Nanobody design against SarZ

The target is the HTH-type transcriptional regulator SarZ: MNLFDLTGYLVNRTDVKITNYFSKCLKPYQITPEQWAIICVLDEKKMTQKELSSSIDRNQTTVVRMVNLLEKKCIVSKEYNADDKRSHFIKLTKKGQQLQSELIPVVLDAHRRVTEGLSEEDLKQIQFYLNKLYQNVNKHLF

The starting nanobody, numbered sequentially along the chain, is: QVQLVESGGGLVQAEGSLRLSCLVSGDVKYIFSMGWYRQAPGKQREFVARIILFIGIIYADSVRGRFTISKDNSKKTLYLQMGSLQPEDTAVYYCRLRSYPDYWGQGTQVTVSS

Co-folded model of the target and the binder:
């Protein structure tokens, strides 16, 4: 059996390549793709670590690690949660807001290059099929 | 030239519903995010809801569960379905499209009477 006949293998290798390319584009700014996702969802509102976990679809242990790294870079800050002292609000700093603005054209250019040669209809079809695979797997994991 | 035109605002009684639309005209090939903001008289503009490319949808806490943001790419239109409206939702609602550069609409008035 040729590995390229296996849909799961193709999805996995494509994800690895796209992620590596996006990481390369963000490397001069010392931001990973997952840290970028955190910066984006915090732009408009502060969030707890649990809310972040749900928003970016990552477990809380991973989110805690990424938030701590971003805090060390002064991109996010932690704020006391008067309503639940077991959690903190995470918010984007002014430095984080400026970094987001600087990175938007970089991210858009990377997206353009990844999708080069694909029409909007092609992208709709890919998104439909990937979502179908995602939902099929998701129902069997629970 | 890129323009954002909001519509669907008006006067509505408390607990009522409205659907706002934001039509994007002009050629914008890559959109990082689209969203809604509002500004009540004498207050600063505040975030309402936002769709972020490949990340998802974010709502302000004050509207979560009552408002739904969506888009229709074929019509180049962003929507805000507003339900269970309260007088505190009275504001001018603005559409924003983040790309490079950012674009703002002119706003549409929403007034919720008690």
């Amino acid at each position: 059996m040729n590995l390229f006949d296996l849909t799961g293998y193709l999805v996995n290798r494509t994800d690895v390549k796209i992620t590596n390319y996006f990481s390369k584009c963000l490397k001069p700014y010392q931001i990973t793709p997952e840290q970028w996702a955190i910066i984006c969802v915090l732009d408009e509102k502060k969030m707890t670590q649990k809310e972040l976990s749900s928003s970016i679809d990552r477990n809380q242990t991973t989110v805690v690690r990424m938030v701590n790294l971003l805090e060390k870079k002064c991109i996010v800050s932690k704020e006391y949660n008067a309503d639940d002292k077991r959690s903190h609000f995470i918010k984007l700093t002014k430095k984080g807001q400026q970094l987001q603005s600087e990175l938007i054209p970089v991210v858009l250019d990377a997206h353009r290059r990844v999708t080069e040669g694909l029409s909007e209809e092609d992208l709709k079809q890919i998104q439909f099929y990937l979502n179908k695979l995602y939902q099929n797997v998701n129902k069997h994991l629970f | 030239q890129v323009q954002l035109v909001e519509s669907g605002g008006g006067l509505v009684q408390a607990e009522g519903s409205l659907r706002l639309s934001c039509l994007v005209s002009g050629d914008v090939k890559y959109i990082f995010s689209m969203g809604w903001y509002r500004q009540a008289p004498g207050k600063q503009r505040e975030f309402v809801a936002r769709i972020i490319l490949f990340i998802g949808i974010i709502y302000a806490d004050s509207v979560r569960g009552r408002f739904t943001i969506s888009k229709d790419n074929s019509k180049k239109t962003l929507y805000l379905q507003m339900g269970s409206l309260q007088p505190e939702d009275t504001a001018v609602y603005y559409c924003r499209l983040r790309s490079y550069p950012d674009y703002w609409g002119q706003g549409t008035q929403v007034t919720v009477s008690s």

All structures and binding effects described here are predicted by computation, and none comes from a laboratory measurement.

The F32Y/L53Q mutant is predicted to bind more weakly than the starting design. The binder's Phe32 in CDR1 lies against the target's Trp36, Cys40, Ile104 and Leu108, while Leu53 in CDR2 touches target His111. Both edits add polarity at largely nonpolar contacts, a possible cost, but the mutant cannot be placed reliably.

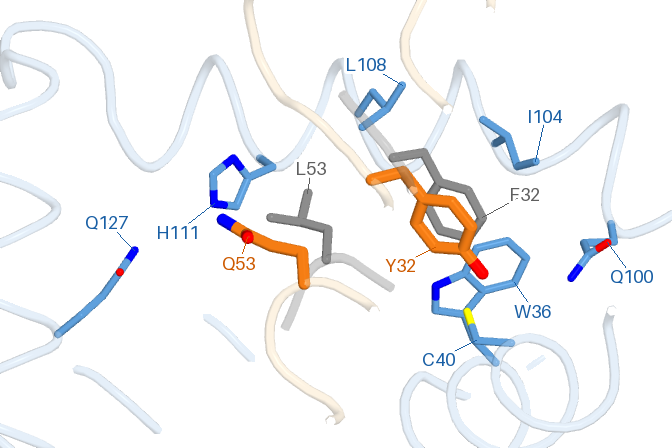
F32Y/L53Q near target Trp36, Cys40, Ile104, Leu108 and His111, with old side chains gray, new ones orange and target residues blue. The close-ups each come from a single predicted structure, whose polar contacts are dashed; a bond that most other predictions lack is treated as absent in the text.

I52Y/S99G is expected to hurt. In CDR2, Tyr52 keeps isoleucine's contact with target Cys40 and hydrogen-bonds to its backbone, while position 99 in CDR3 stays peripheral. However, the binder's Tyr59 and Asp61 lose their bonds to target Lys45, suggesting that the larger ring shifts the nanobody.

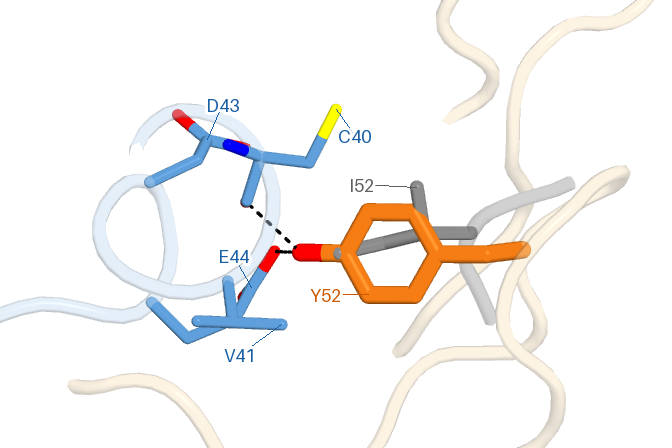
I52Y beside target Cys40, Val41, Asp43 and Glu44.

With F32L/R96N, predicted affinity is lower. Leu32 still reaches the target's Trp36 and Ile104 but not Cys40 or Leu108. In CDR3, neutral Asn96 cannot replace arginine's salt bridge to target Glu44, and the binder's Arg50 loses its bridge to target Asp43. Poorer packing and charge pairing may both contribute.

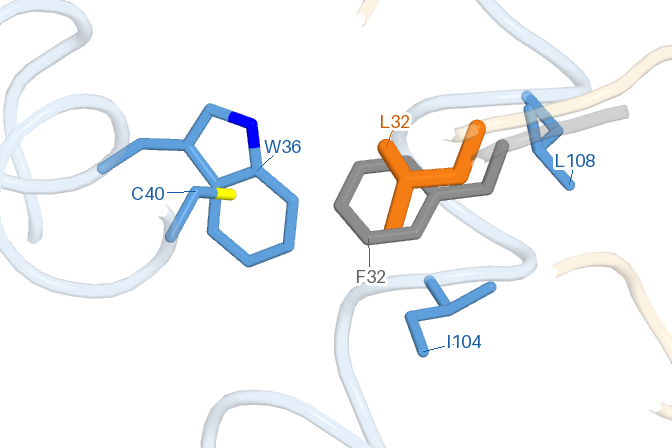
F32L with target Trp36, Cys40, Ile104 and Leu108.

Predicted binding is sharply reduced for I58T/R98S. Ile58 in CDR2 rests on target Val41, and Arg98 in CDR3 pairs with target Asp43 and hydrogen-bonds to Gln100. Threonine is less hydrophobic and serine is short and uncharged, though without a dependable model of the complex their effects remain uncertain.

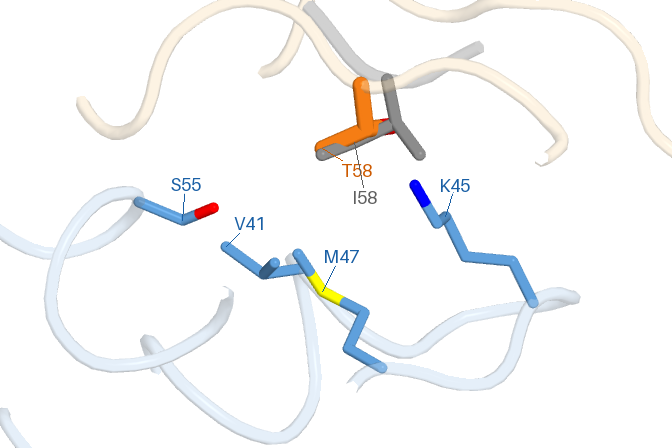
I58T near target Val41, Lys45 and Met47.

Y59W/R96F/S99W lowers predicted affinity. The binder's Trp59 retains the hydrogen bond to target Lys45, which uses its backbone, and Trp99 gains packing against target Leu108. Phe96 gives up the salt bridge to target Glu44, a loss that the added packing apparently does not repay.

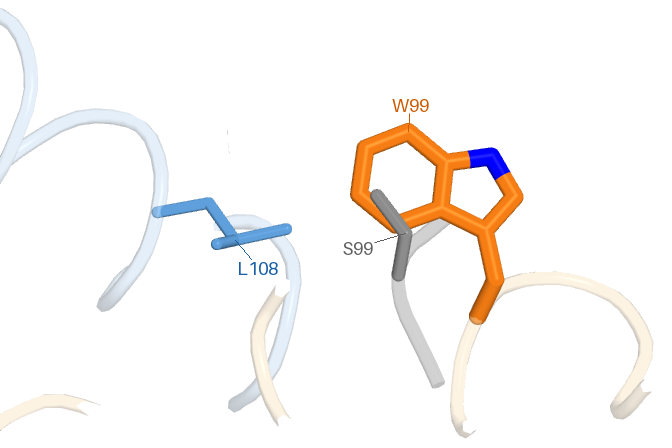
S99W beside target Leu108.

R98W/S99P is predicted to bind much more weakly, and its position on the target is unresolved. It removes the charge that Arg98 offers to target Asp43, while proline restricts the CDR3 backbone. Either could be responsible.

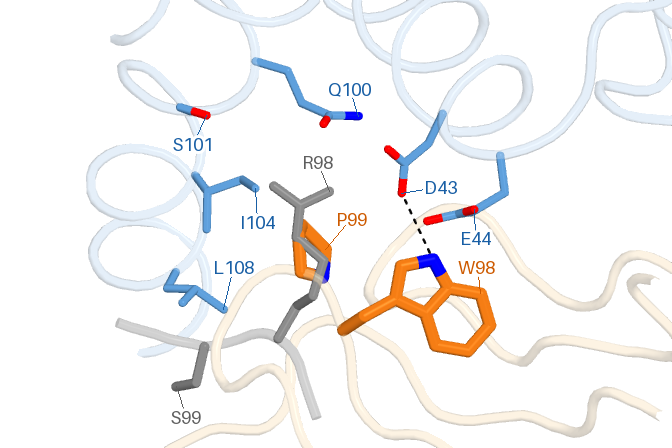
R98W/S99P near target Asp43, Gln100, Ile104 and Leu108.

F32H/L53M/F54S is expected to help and becomes the current lead. His32 packs against the target's Cys40 and Ile104 and hydrogen-bonds to Gln100, so a ring with polar atoms may suit this spot. Met53 and Ser54 let go of target His111, while the binder's Tyr30 gains a hydrogen bond to target Thr115. No one edit can take the credit.

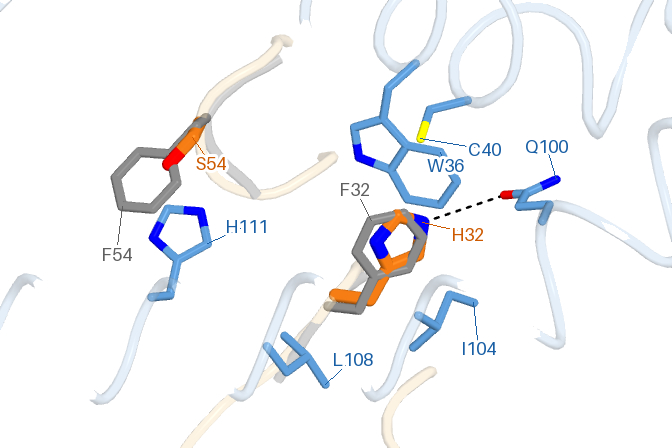
F32H and F54S with target Cys40, Gln100, Ile104 and His111.

For I52V/Y100N, predicted affinity is far lower than for the current lead. Ile52 covers the target's Cys40 and Val41, whereas the shorter valine only grazes Cys40. Asn100 in CDR3 still meets target Pro105, but without an aromatic face. The binder's Arg50 also trades its salt bridge with target Asp43 for backbone hydrogen bonds. Lost hydrophobic surface is a plausible cause.

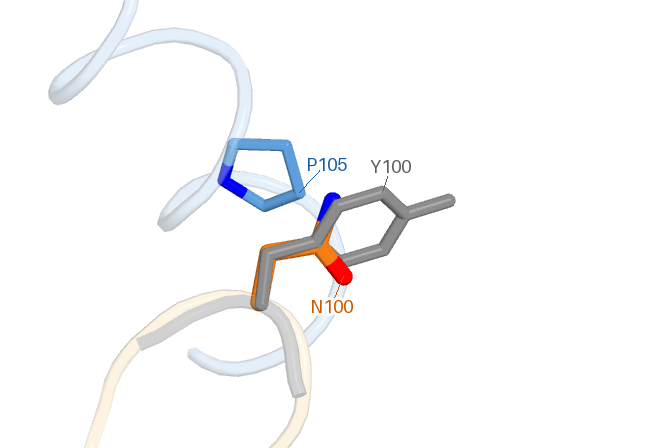
Y100N beside target Pro105.

Y30N/H32N is expected to hurt badly. In the current lead, Tyr30 in CDR1 lies along the target's Leu108, His111 and Arg112, with His32 on Cys40 and Ile104. Small, polar asparagines probably cannot cover these helical surfaces, although no trustworthy binding arrangement emerges to confirm this.

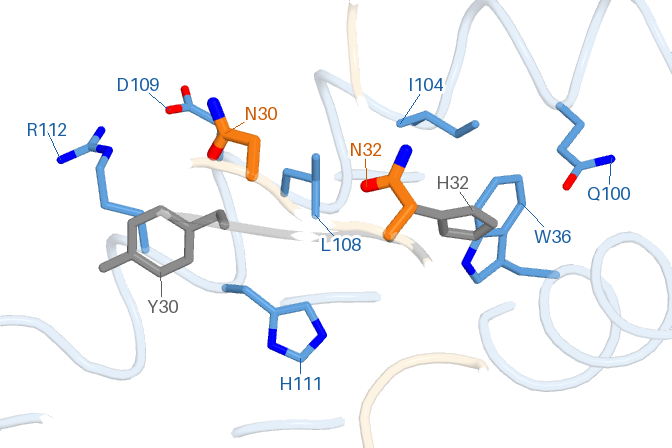
Y30N/H32N overlaid on the earlier design's pose, near target Ile104, Leu108, His111 and Arg112.

Y30F/Y100R also greatly reduces predicted binding. Phe30 lacks the hydroxyl available for bonding to target Thr115, and Arg100 puts a flexible, charged chain where a ring rested on target Pro105. The modelled complex is too uncertain to show which matters.

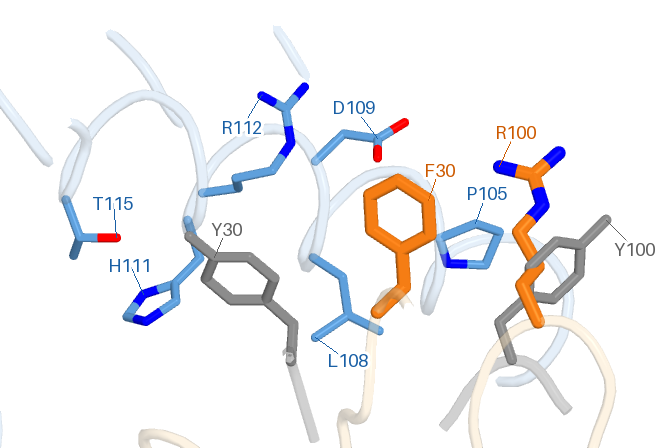
Y30F/Y100R near target Pro105, His111, Arg112 and Thr115.

Predicted binding is improved with S54W/P101G, which becomes the current lead. Where Ser54 made no lasting contact, tryptophan reaches the target's Ile18, Phe22 and His111, a patch suited to a broad ring. Gly101, like the proline before it, stays off the target but may relax CDR3. The binder's Met53 gains packing on target Leu108 and His111, and Arg96 gains a salt bridge to target Asp43.

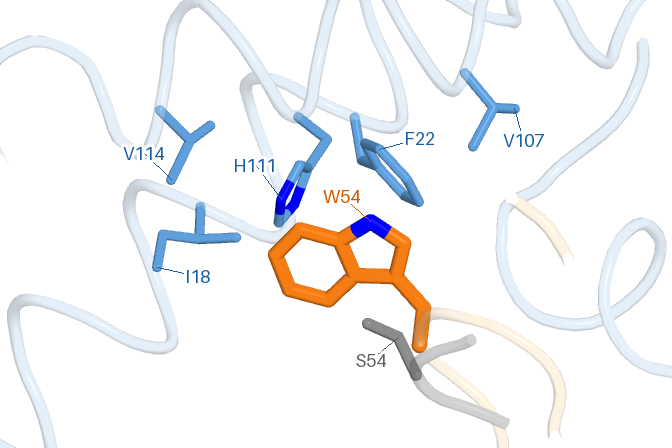
S54W with target Ile18, Phe22, His111 and Val114.

The R50V/S99P mutant has lower predicted affinity. Arg50 in CDR2 bonds to the backbone of target Cys40 and pairs with Asp43, while valine merely leans on Glu44. The binder's Arg96 loses its salt bridges too. Pro99 stays as peripheral as serine, so weaker pairing with the target's acidic loop is the likelier cause.

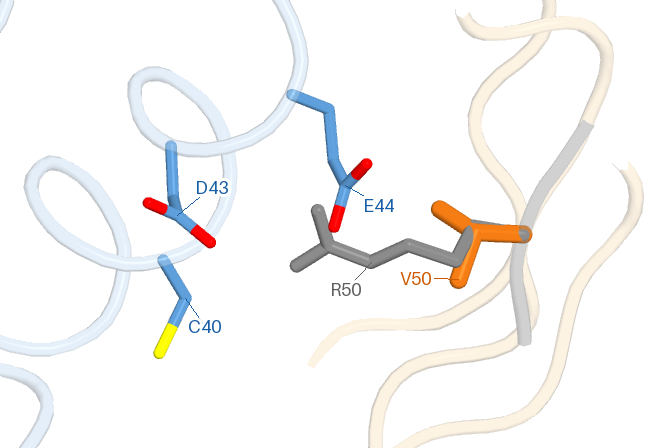
R50V beside target Cys40, Asp43 and Glu44.

Y30W/H32V is predicted to bind more weakly. Trp30 preserves tyrosine's packing on the target's His111 and Arg112, but Val32 no longer reaches Trp36 as histidine does in the current lead. The binder's Arg96 also loses its bridge to target Glu44. Valine may be too short here.

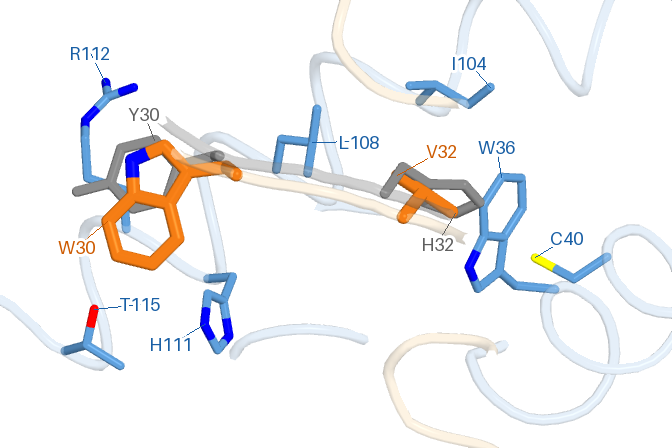
Y30W/H32V with target Trp36, Ile104, His111 and Arg112.

With I58V/S99G, predicted affinity is higher, and this mutant is carried forward as the current lead. Val58 keeps isoleucine's contact with target Val41 and adds Lys45 and Met47, perhaps because it can settle closer. Gly99, like serine, only brushes the target's Ile104 and Leu108, though it could contribute through loop flexibility.

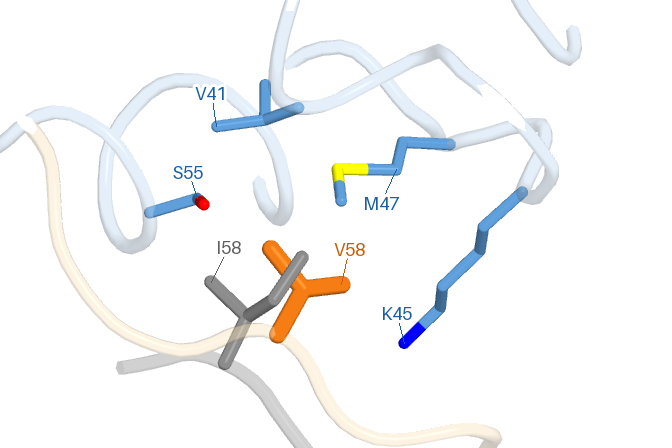
I58V with target Val41, Lys45 and Met47.

W54G/G99S leaves predicted binding essentially unchanged, and the current lead is kept. Glycine gives up all of Trp54's packing on the target's Ile18, Phe22, His111 and Val114, along with a hydrogen bond to His111. Ser99 remains peripheral, and the binder's Arg50 regains its bridge to target Asp43. That may compensate, or Trp54 may contribute less than its contacts suggest.

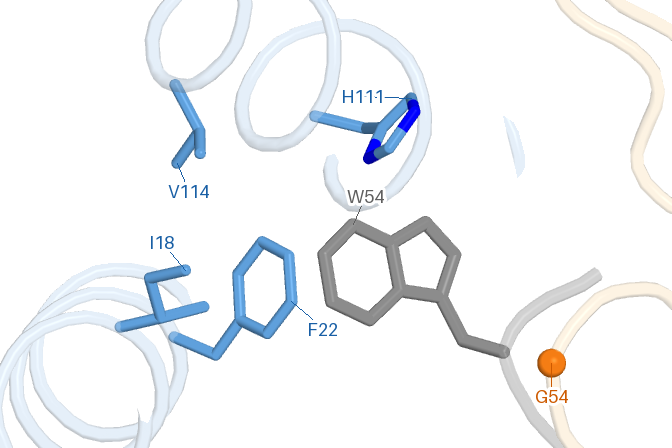
W54G near target Ile18, Phe22, His111 and Val114.

A large drop in predicted affinity follows I31V/R50N. Position 31 in CDR1 just skims target Leu108 either way. Arg50 hydrogen-bonds to the backbone of the target's Cys40 and Asp43, whereas the shorter Asn50 makes no lasting contact. The framework residues Tyr37 and Phe47 also leave target Glu44, suggesting that arginine helps hold this loop against the binder.

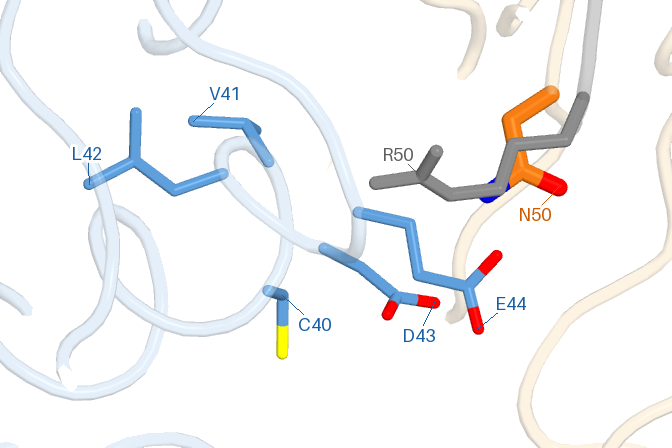
R50N beside target Cys40, Asp43 and Glu44.

H32L/M53H is expected to hurt. Leu32 keeps target Ile104 but loses histidine's contact with Trp36, and His53 only grazes target His111, where methionine had no lasting contact. The binder's Arg50 gains salt bridges to the target's Asp43 and Glu44 while losing a backbone hydrogen bond, so the contacts explain the result only partly.

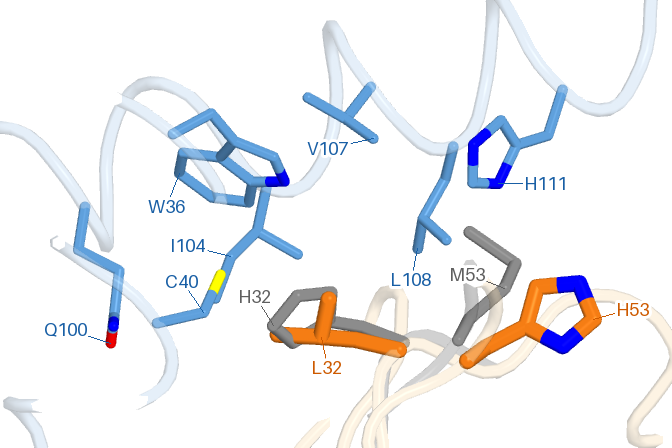
H32L/M53H with target Trp36, Ile104 and His111.

Y30N/R98D/Y100R is predicted to bind far more weakly and yields no reliable placement. It removes Tyr30 from the target's His111 and Arg112, and Tyr100 from Pro105, Leu108 and its hydrogen-bond partner Asp109. Asp98 also replaces the arginine paired with target Asp43 with a negative charge, which would probably be repelled.

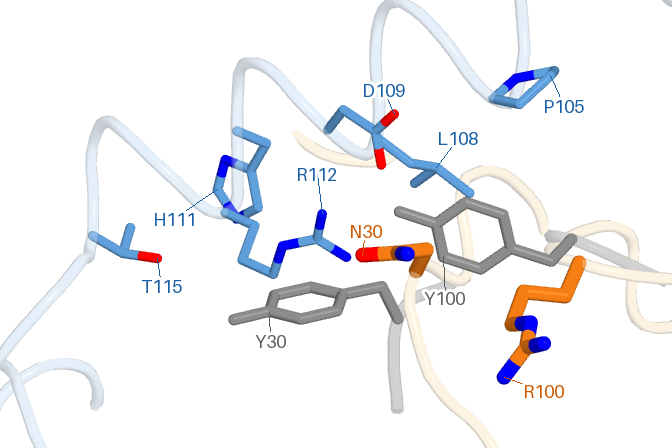
Y30N and Y100R overlaid on the earlier design's pose, near target Pro105, Asp109, His111 and Arg112.

The best design overall carries F32H/L53M/F54W/I58V/S99G/P101G. It has a confidently modelled interface and much higher predicted affinity than the starting nanobody.

Its sequence is: QVQLVESGGGLVQAEGSLRLSCLVSGDVKYIHSMGWYRQAPGKQREFVARIIMWIGIVYADSVRGRFTISKDNSKKTLYLQMGSLQPEDTAVYYCRLRGYGDYWGQGTQVTVSS

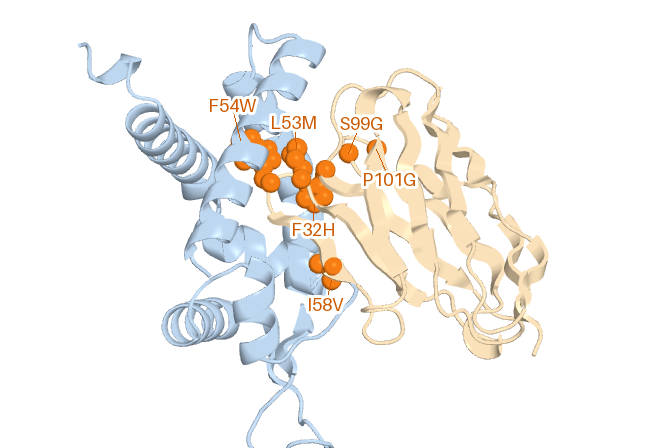
The final complex, with the target pale blue, the binder pale orange and side chains that differ from the start as orange spheres.

Because edits always come in groups, preferences at single positions are inferences. The predictions favor arginines at binder positions 50, 96 and 98, facing the target's acidic loop at Asp43 and Glu44. They favor tyrosine at binder position 30 against target His111 and Arg112, tyrosine at 100 against Pro105, Leu108 and Asp109, and histidine at 32 against Trp36 and Ile104.

Branched hydrophobic side chains suit the surface around target Cys40 and Val41, with isoleucine at binder position 52 and valine at 58. The binder's Tyr59 backbone and Asp61 engage target Lys45. Tryptophan at binder position 54 fits against target Ile18 and Phe22 but appears dispensable, and glycine is accommodated at 99 and 101. The predictions argue against removing any of the three arginines, replacing either tyrosine at 30 or 100 with a small or charged residue, putting an aliphatic side chain at 32, or changing the size of Ile52.